Mutations at a nanobody interface with a Paenibacillus cofactor biosynthesis domain

The starting design was a 113-residue nanobody modelled against strands and an adjoining loop of a dinitrogenase iron-molybdenum cofactor biosynthesis domain-containing protein from Paenibacillus. All structures and binding effects described here were computed, not measured.

Target sequence: MAYKLAVGSSDGEVVDQHFGRSERFYIYEVEDTGTWSLLEVRDNVTNREEGEHHGGELARTIDLLQDCSRVLVMQIGQGAQQSLKSLGITVYSSRGTVEDALGKLIAFESKRRNRSFLDRSQAE

Starting nanobody: DVQLVESGGGLVQPGGSLRLSCAASESFLSGEPMAWYRQGPGEQRELVAVIAPRGGTKYADSVKGRFTISRDNAKNMVYLLMSNLRPEDTAVYYCNRSTNSPWGQGTQVTVSS

This is the structural model for those sequences.
């Protein structure tokens, strides 16, 4: 099953956005095989406009990413992380290049799925 | 209030080349990544290429090695050089910074013998 992963990045090359102040997300589709492709770029208009205000920015950012099951950002506050978790969105934090962070995340996800399958097979 | 004008499309034979252009206002390209998308007949719009403000590029697997995205920040232009065109590249091509920004009218590319 393919899934969508949102990466917080200003330029698409490094993971450099704090979730609460993210101006842009790169949306990737990740296949069961572990291959990935960039699907689109989404602007977080609320955080990009001058004079944007307080309250509501977290909810608008979450609405922007509602079709994503994973989020990858440089940093995220505990409140935002809990909100995403309660909606079934897995959060990853990383620093460095997007390609390195994606590779590590996808390998981690693939290893977790294989371990869960093997564990259940053995328990039978 | 930002305008994007795509141009350079046309009818070309398989194996041919085209160069698409995207003209945008200064404020639209102010340090923004830019991308080309395409939508073929009966298909969903798909990403083709992205170029970062500092020039880094990413490509869809289907066009890698055949298409080159570039930008000229002094002229507020983004380009897509398409080489070795195939019938499956037939689509309306759009440029944009993000999918939740307004779209231009696009430019039609048709690859047919």
């Amino acid at each position: 099953m393919a899934y969508k992963l949102a990466v917080g990045s200003s330029d698409g090359e490094v993971v450099d956005q704090h979730f609460g102040r993210s101006e842009r997300f790169y949306i990737y589709e990740v296949e069961d095989t572990g291959t990935w492709s960039l699907l689109e770029v989404r602007d977080n208009v609320t955080n990009r406009e001058e004079g944007e205000h307080h309250g509501g920015e977290l909810a608008r950012t979450i609405d922007l990413l509602q079709d994503c099951s994973r989020v990858l950002v440089m940093q995220i506050g505990q409140g935002a992380q809990q909100s995403l978790k309660s909606l079934g969105i897995t959060v990853y934090s990383s620093r460095g290049t997007v390609e390195d962070a994606l590779g590590k995340l996808i390998a981690f996800e693939s290893k977790r799925r294989n371990r869960s399958f093997l564990d259940r097979s053995q328990a039978e | 209030d930002v305008q994007l004008v795509e141009s350079g499309g046309g009818l070309v034979q398989p194996g041919g080349s085209l160069r698409l252009s995207c003209a945008a206002s200064e404020s639209f390209l102010s340090g923004e990544p830019m991308a080309w998308y395409r939508q073929g007949p009966g298909e969903q719009r798909e990403l083709v290429a992205v170029i970062a403000p500092r020039g880094g590029t990413k490509y869809a697997d289907s066009v890698k090695g055949r298409f080159t995205i570039s930008r000229d920040n002094a002229k507020n232009m983004v380009y897509l050089l398409m080489s070795n065109l195939r019938p499956e590249d037939t689509a309306v091509y759009y440029c944009n910074r993000s999918t939740n920004s307004p779209w231009g009218q696009g430019t039609q590319v048709t690859v047919s013998s």

Numbering runs sequentially along each chain, not by an antibody scheme. The binder's CDR3 lay along the target strand from Glu40 to Asp43, while CDR2 met the target loop from Asp11 to Glu13. In CDR1, Glu32 and Pro33 faced target Arg24, and framework residues Tyr37 and Leu47 covered target Leu38 to Val41. Each design was made from the best one so far, the current lead, and compared with it.

The design p.Ala52Lys/p.Asn100Gln was predicted to bind worse than the start. In CDR2, Ala52 had grazed target Asp11 and Glu13, and in CDR3, Asn100 had hydrogen-bonded to the backbone of target Asp43. Lysine might seem suited to that acidic loop, but the variant could not be placed reliably, leaving the loss unexplained.

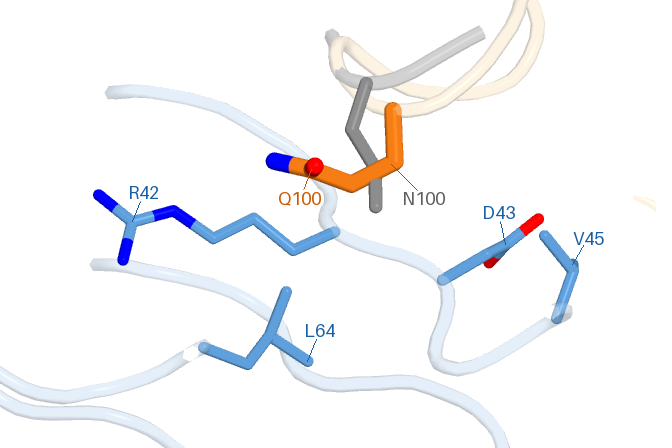
Binder p.Asn100Gln is shown with the old side chain gray, the new one orange, and target Arg42, Asp43, Val45 and Leu64 blue. Each close-up shows one of several predicted models, with close polar atoms joined by dashes; the description keeps to bonds found in a majority of the models.

With p.Glu32Asn/p.Pro53Ile/p.Lys58His, predicted binding was about the same, and the start remained the current lead. Binder position 32 gave up its salt bridge to target Arg24, position 53 its packing against target Asp11, and position 58 traded a hydrogen bond to the target Gly12 backbone for contact with Leu38. A new hydrogen bond from the binder's Gly31 backbone to target Arg24 may have offset these losses.

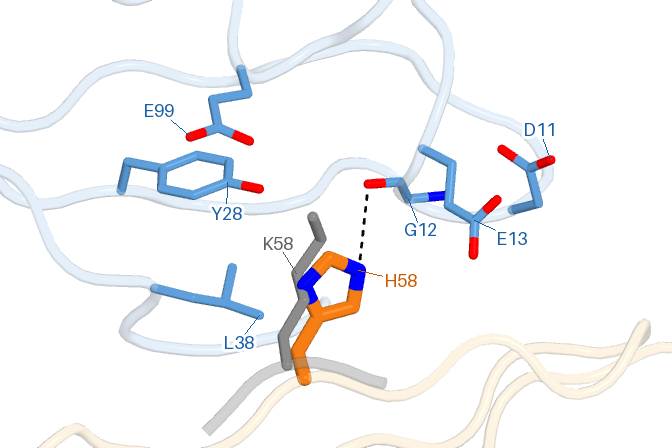
Binder p.Lys58His is shown with target Gly12, Tyr28, Leu38 and Glu99.

The pair p.Arg54Lys/p.Ser98Lys was computed to be unfavorable. Binder Arg54 had formed a salt bridge with target Asp11, while Ser98 had nestled against target Arg42 and hydrogen-bonded to Asp43. No dependable pose emerged, though a long, positive lysine plausibly fitted poorly in the serine's place.

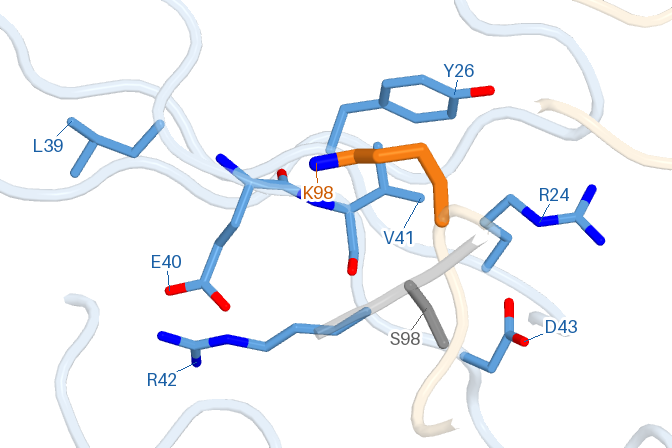
Binder p.Ser98Lys is laid onto the earlier pose beside target Arg24 and Glu40 to Asp43.

Likewise confined to the binding loops, p.Ser98Asp/p.Thr99Tyr was predicted to bind worse. Binder Thr99 had hydrogen-bonded to target Glu40 and paired backbone to backbone with Val41. The new contacts were uncertain, but an aspartate beside target Asp43 could have been repelled, and a bulky tyrosine could have disturbed the pairing.

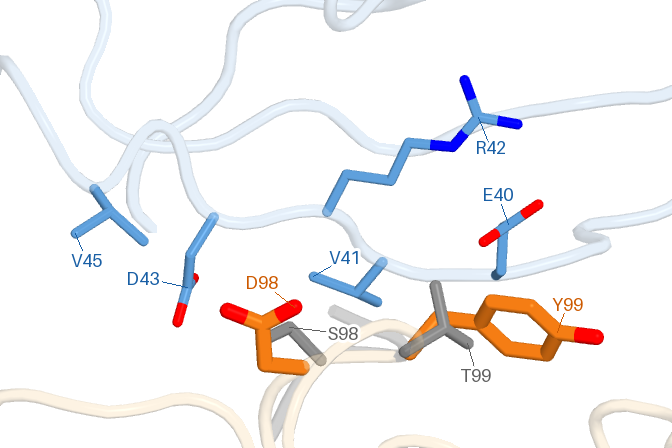
Binder p.Ser98Asp/p.Thr99Tyr is laid onto the earlier pose beside target Glu40 to Asp43.

The design p.Leu29Ile/p.Val50Tyr was predicted to bind better and became the current lead. In CDR2, Val50 had touched target Leu38; tyrosine kept that contact, reached target Tyr26 and hydrogen-bonded to the Asp11 backbone. Binder residue 29 had no steady target contact in either form, making the tyrosine the likelier contributor. The gain came although binder Tyr37 lost its hydrogen bond to target Val41 and binder Arg97 now lay near the like-charged target Arg24.

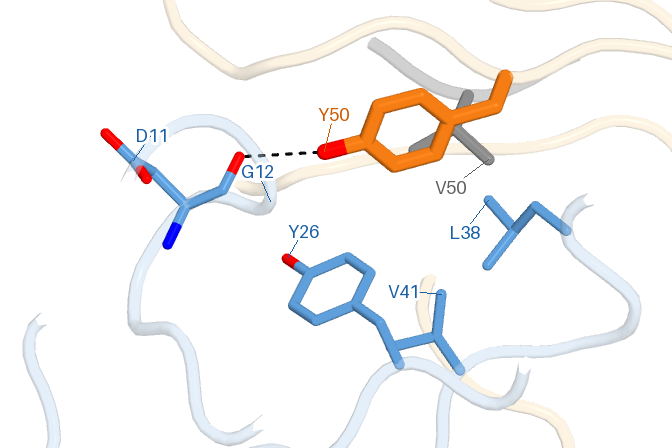
Binder p.Val50Tyr is shown with target Asp11, Tyr26 and Leu38.

Next, p.Lys58Val/p.Thr99Ile/p.Asn100Tyr was computed to be strongly unfavorable. Binder Lys58 had rested on target Leu38, and Thr99 and Asn100 had hydrogen-bonded along the target strand. The variant had no trustworthy pose, but more hydrophobic residues may have been a poor match for that polar stretch.

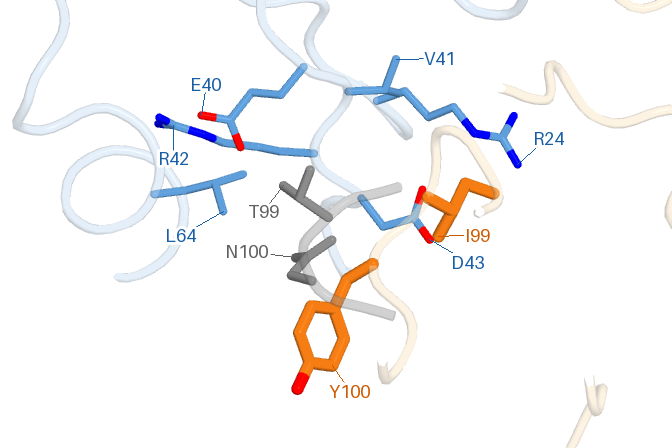
Binder p.Thr99Ile/p.Asn100Tyr is laid onto the earlier pose beside target Glu40 to Asp43 and Leu64.

A design carrying p.Gly56Gln/p.Arg97Asn/p.Ser101Asn was predicted to bind worse. Target Asp43 had been held by a salt bridge from binder Arg97 and a hydrogen bond from Ser101. Neutral asparagine cannot make that salt bridge, a possible cause, although the new arrangement was unresolved.

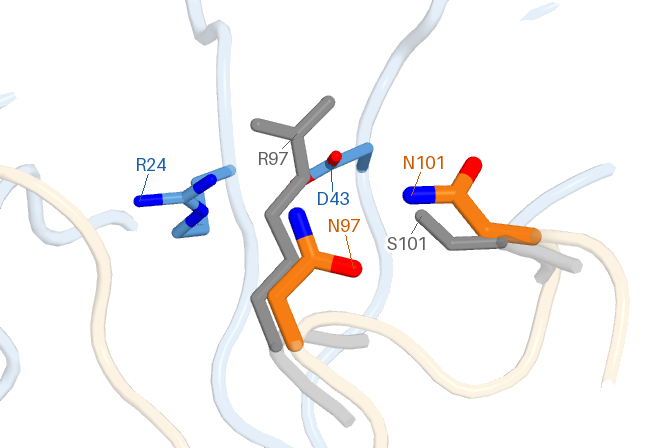
Binder p.Arg97Asn/p.Ser101Asn is shown with target Arg24 and Asp43.

The combination p.Pro53Trp/p.Ser98Thr/p.Thr99Ile was computed to be unfavorable. Binder Pro53 had leaned on target Asp11, and Ser98 and Thr99 had hydrogen-bonded to target Asp43 and Glu40, respectively. Added bulk or the missing hydroxyl at binder position 99 could have been responsible; the model was too uncertain to say.

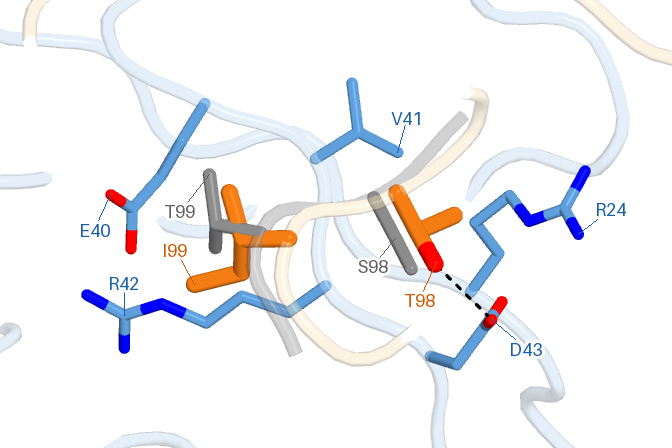
Binder p.Ser98Thr/p.Thr99Ile is shown with target Arg24 and Glu40 to Asp43.

In CDR2, p.Ala52Arg/p.Gly56Tyr gave a design predicted to bind far worse. Binder Ala52 had packed against target Glu13, which Gly56 only brushed. Two large side chains may have crowded this loop, but there was no reliable pose to confirm it.

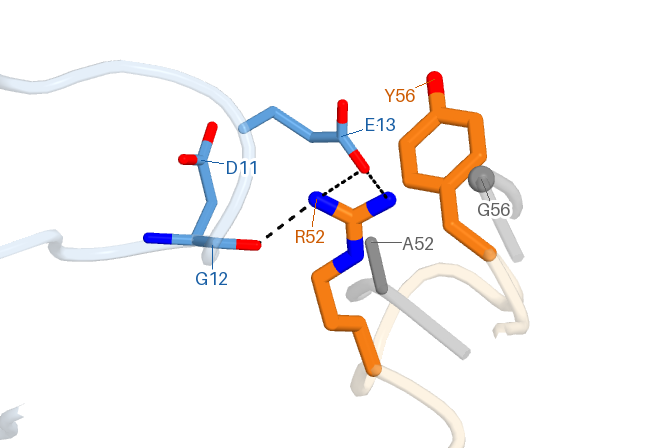
Binder p.Ala52Arg/p.Gly56Tyr is shown with target Asp11, Gly12 and Glu13.

The combination p.Glu32Asn/p.Tyr50Ile/p.Gly56Lys was predicted to bind far better and became the current lead. Binder Lys56 lay against target Glu13 and formed a salt bridge with it. Binder Ile50 kept only the contact with target Leu38, and Asn32 held target Arg24 by a hydrogen bond instead of a salt bridge. Binder Ala52 and Pro53 loosened from the target loop, while Arg97 no longer sat close to target Arg24. Pairing lysine with the acidic loop was a plausible source of the gain, though no variant isolated it.

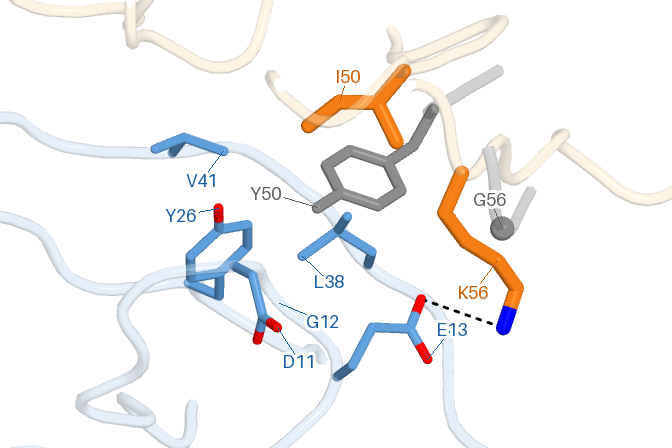
Binder p.Tyr50Ile/p.Gly56Lys is shown with target Asp11, Glu13, Tyr26 and Leu38.

Against that lead, p.Pro33Leu/p.Arg97Pro was computed to be highly unfavorable. Binder Pro33 had rested on target Arg24, and Arg97 had paired with target Asp43. The variant's placement was unclear, but proline at binder position 97 removed both a charge and a backbone NH and may have distorted CDR3.

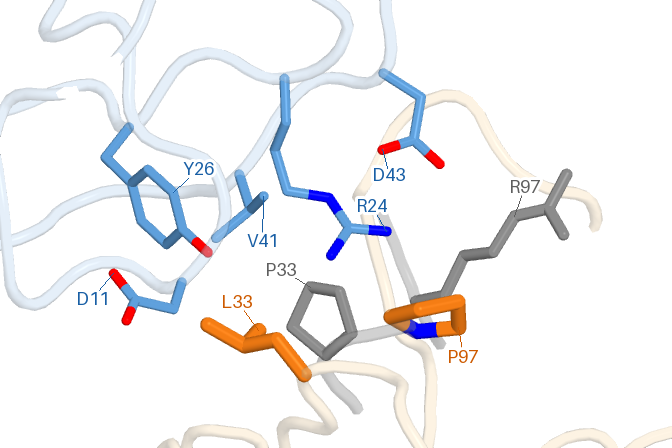
Binder p.Pro33Leu/p.Arg97Pro is shown with target Arg24, Tyr26, Val41 and Asp43.

With p.Asn32Arg/p.Ala52Leu, the nanobody was predicted to bind better, and both mutations passed into the current lead. Where binder Ala52 had scarcely reached target Asp11, leucine packed against target Gly12 and Glu13. Binder Pro33 gained contact with target Tyr26, and Pro53 with target Asp11. This closer fit apparently outweighed the costs: binder Arg32 brought like charge near target Arg24 in place of a hydrogen bond, Lys56 lost its salt bridge to target Glu13, and Lys58 lost its hydrogen bond to target Gly12.

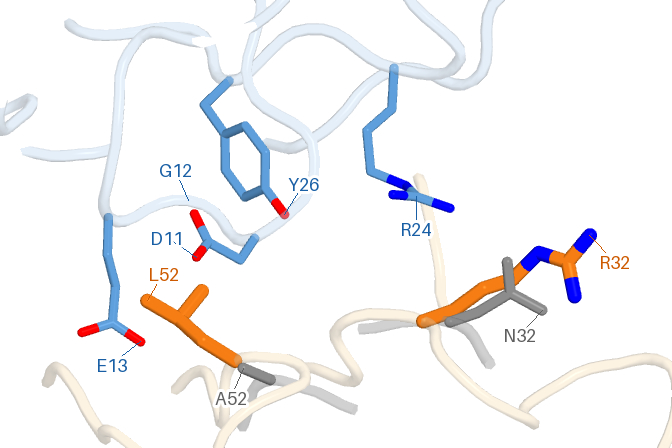
Binder p.Asn32Arg/p.Ala52Leu is shown with target Asp11 to Glu13, Arg24 and Tyr26.

In CDR3, p.Asn100Asp/p.Ser101Thr was computed to be strongly unfavorable. Binder Asp100 kept the asparagine's packing and backbone hydrogen bond but set a negative charge beside target Asp43, while Thr101 lost the serine's hydrogen bond to that same residue. Binder Leu47 also slipped off target Leu39. Repulsion and the lost bond probably both mattered.

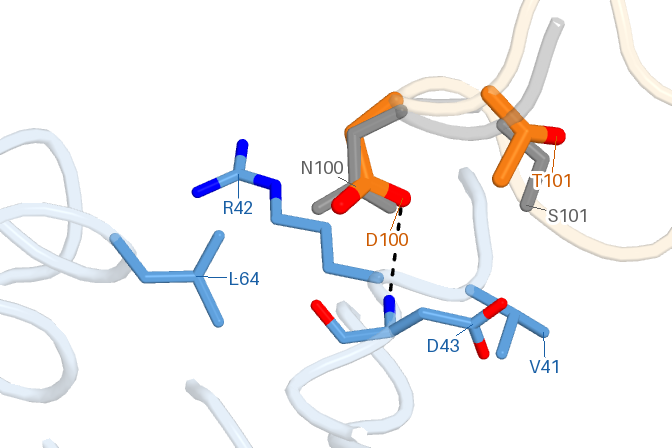
Binder p.Asn100Asp/p.Ser101Thr is shown with target Arg42, Asp43 and Leu64.

The design p.Pro33Ser/p.Arg97Tyr was predicted to bind worse. Binder Ser33 hydrogen-bonded to target Tyr26 but lacked the proline's packing against target Arg24 and Val41. Binder Tyr97 merely grazed target Asp43, where arginine had made a salt bridge. The losses spread, with binder Arg54 giving up its salt bridge to target Asp11 and Ser98 its hydrogen bond to target Asp43.

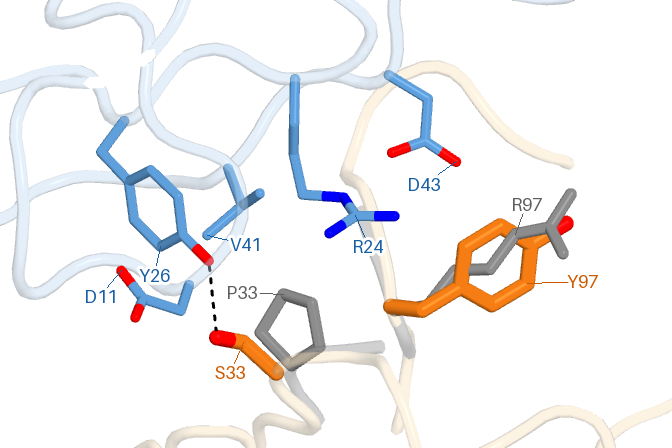
Binder p.Pro33Ser/p.Arg97Tyr is shown with target Arg24, Tyr26, Val41 and Asp43.

Introducing p.Ile50Leu/p.Asn100Glu produced a design predicted to bind far worse. Binder Ile50 had contacted target Leu38, and Asn100 target Arg42 and Asp43. No convincing pose was found, but leucine was the milder change, so another acid near target Asp43 seemed the likelier cause.

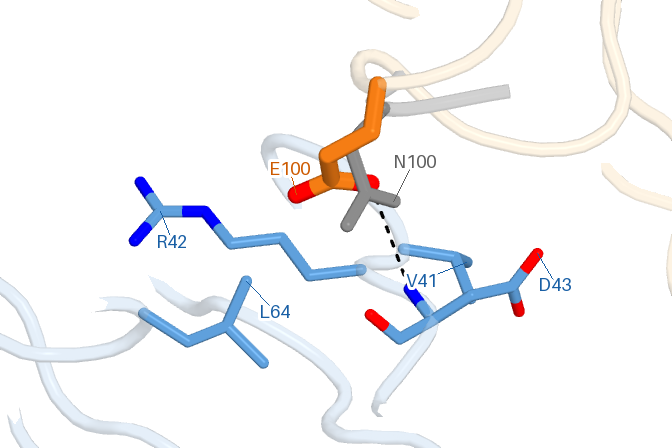
Binder p.Asn100Glu is shown with target Val41, Arg42, Asp43 and Leu64.

Together, p.Ile50Arg/p.Pro53Asn/p.Asn100Asp were computed to be very unfavorable. They put a charge where the binder had met hydrophobic target Leu38, removed the proline against target Asp11, and again introduced an acid at the position facing target Asp43. Without a settled pose, these possible causes could not be separated.

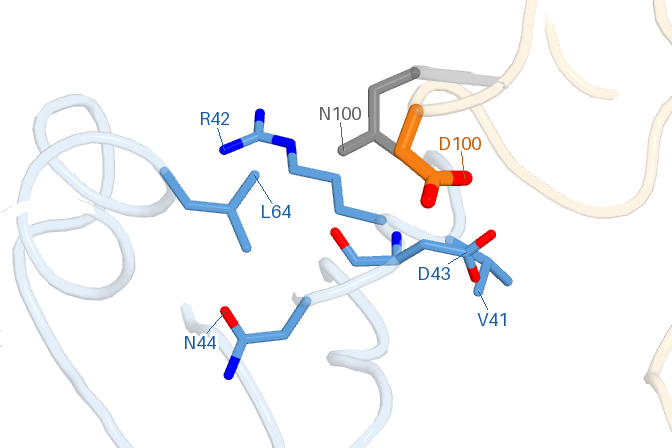
Binder p.Asn100Asp is laid onto the earlier pose beside target Val41 to Asn44 and Leu64.

The pair p.Pro33Leu/p.Arg97Leu was predicted to bind far worse. Binder Pro33 had fitted against target Arg24, Tyr26 and Val41, and a leucine could not reproduce the salt bridge from binder Arg97 to target Asp43. The new geometry was uncertain, and either mutation could have contributed.

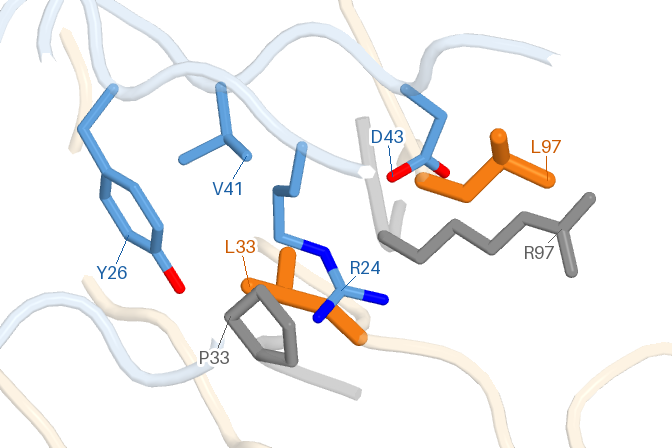
Binder p.Pro33Leu/p.Arg97Leu is shown with target Arg24, Tyr26, Val41 and Asp43.

For p.Arg54Tyr/p.Asn100Arg, the effect was computed to be strongly unfavorable. Binder Tyr54 still touched target Asp11, but without the salt bridge. Binder Arg100 gained a salt bridge with target Glu40, yet lost the hydrogen bond to the target Asp43 backbone and lay against positively charged target Arg42. Binder Pro33 and Ser98 also lost some packing, and the new charge pair apparently could not compensate.

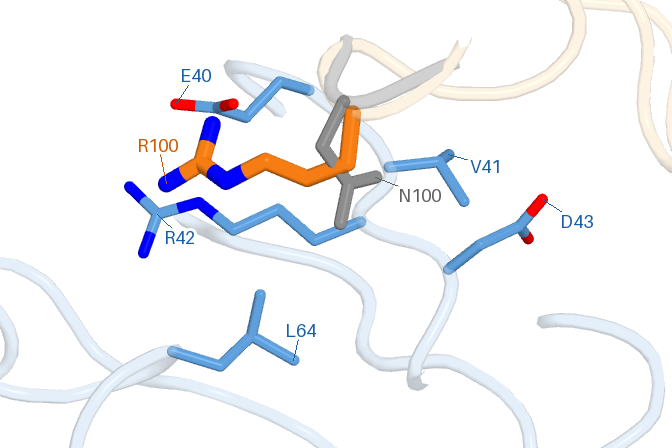
Binder p.Asn100Arg is shown with target Glu40, Arg42, Asp43 and Leu64.

The best design overall carried p.Leu29Ile/p.Glu32Arg/p.Val50Ile/p.Ala52Leu/p.Gly56Lys relative to the start. It was predicted to bind far better than the starting nanobody, with a confidently modelled interface.

Final nanobody: DVQLVESGGGLVQPGGSLRLSCAASESFISGRPMAWYRQGPGEQRELVAIILPRGKTKYADSVKGRFTISRDNAKNMVYLLMSNLRPEDTAVYYCNRSTNSPWGQGTQVTVSS

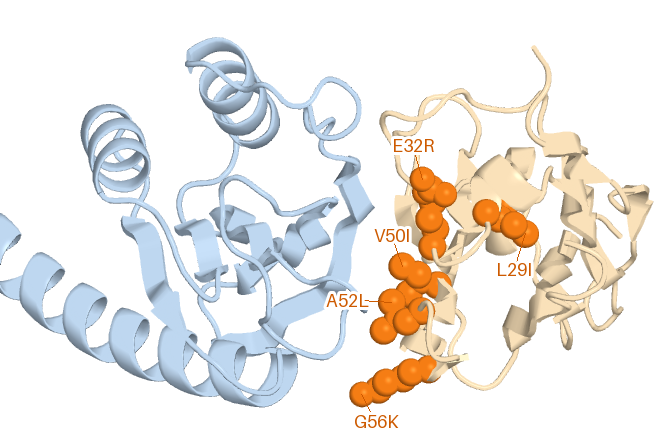
The final complex is shown with the target pale blue, the binder pale orange, and side chains that differ from the start as orange spheres.

The predictions favored an unchanged CDR3 along the target's Glu40 to Asp43 strand: Arg97 for the salt bridge to target Asp43, small hydroxyl side chains at 98, 99 and 101, and neutral Asn100. They also favored keeping binder Pro33 against target Arg24, Tyr26 and Val41, with framework Tyr37 and Leu47 supplying further, untested packing. Every gain included a CDR2 mutation. There the best design had hydrophobic Ile50 on target Leu38, Leu52 on target Gly12 and Glu13, and positive side chains nearby: Arg54 paired with target Asp11, Lys56 lay on target Glu13 while pairing with Glu99, and Lys58 hydrogen-bonded to target Tyr28. Binder position 32 tolerated either charge or none.

The predictions disfavored designs with a charge at binder position 100, larger side chains at 98 to 101, long basic residues at 50 or 52, or replacements for Pro33, Arg54 or Arg97. Because mutations always came in groups, these preferences remained inferences about individual positions.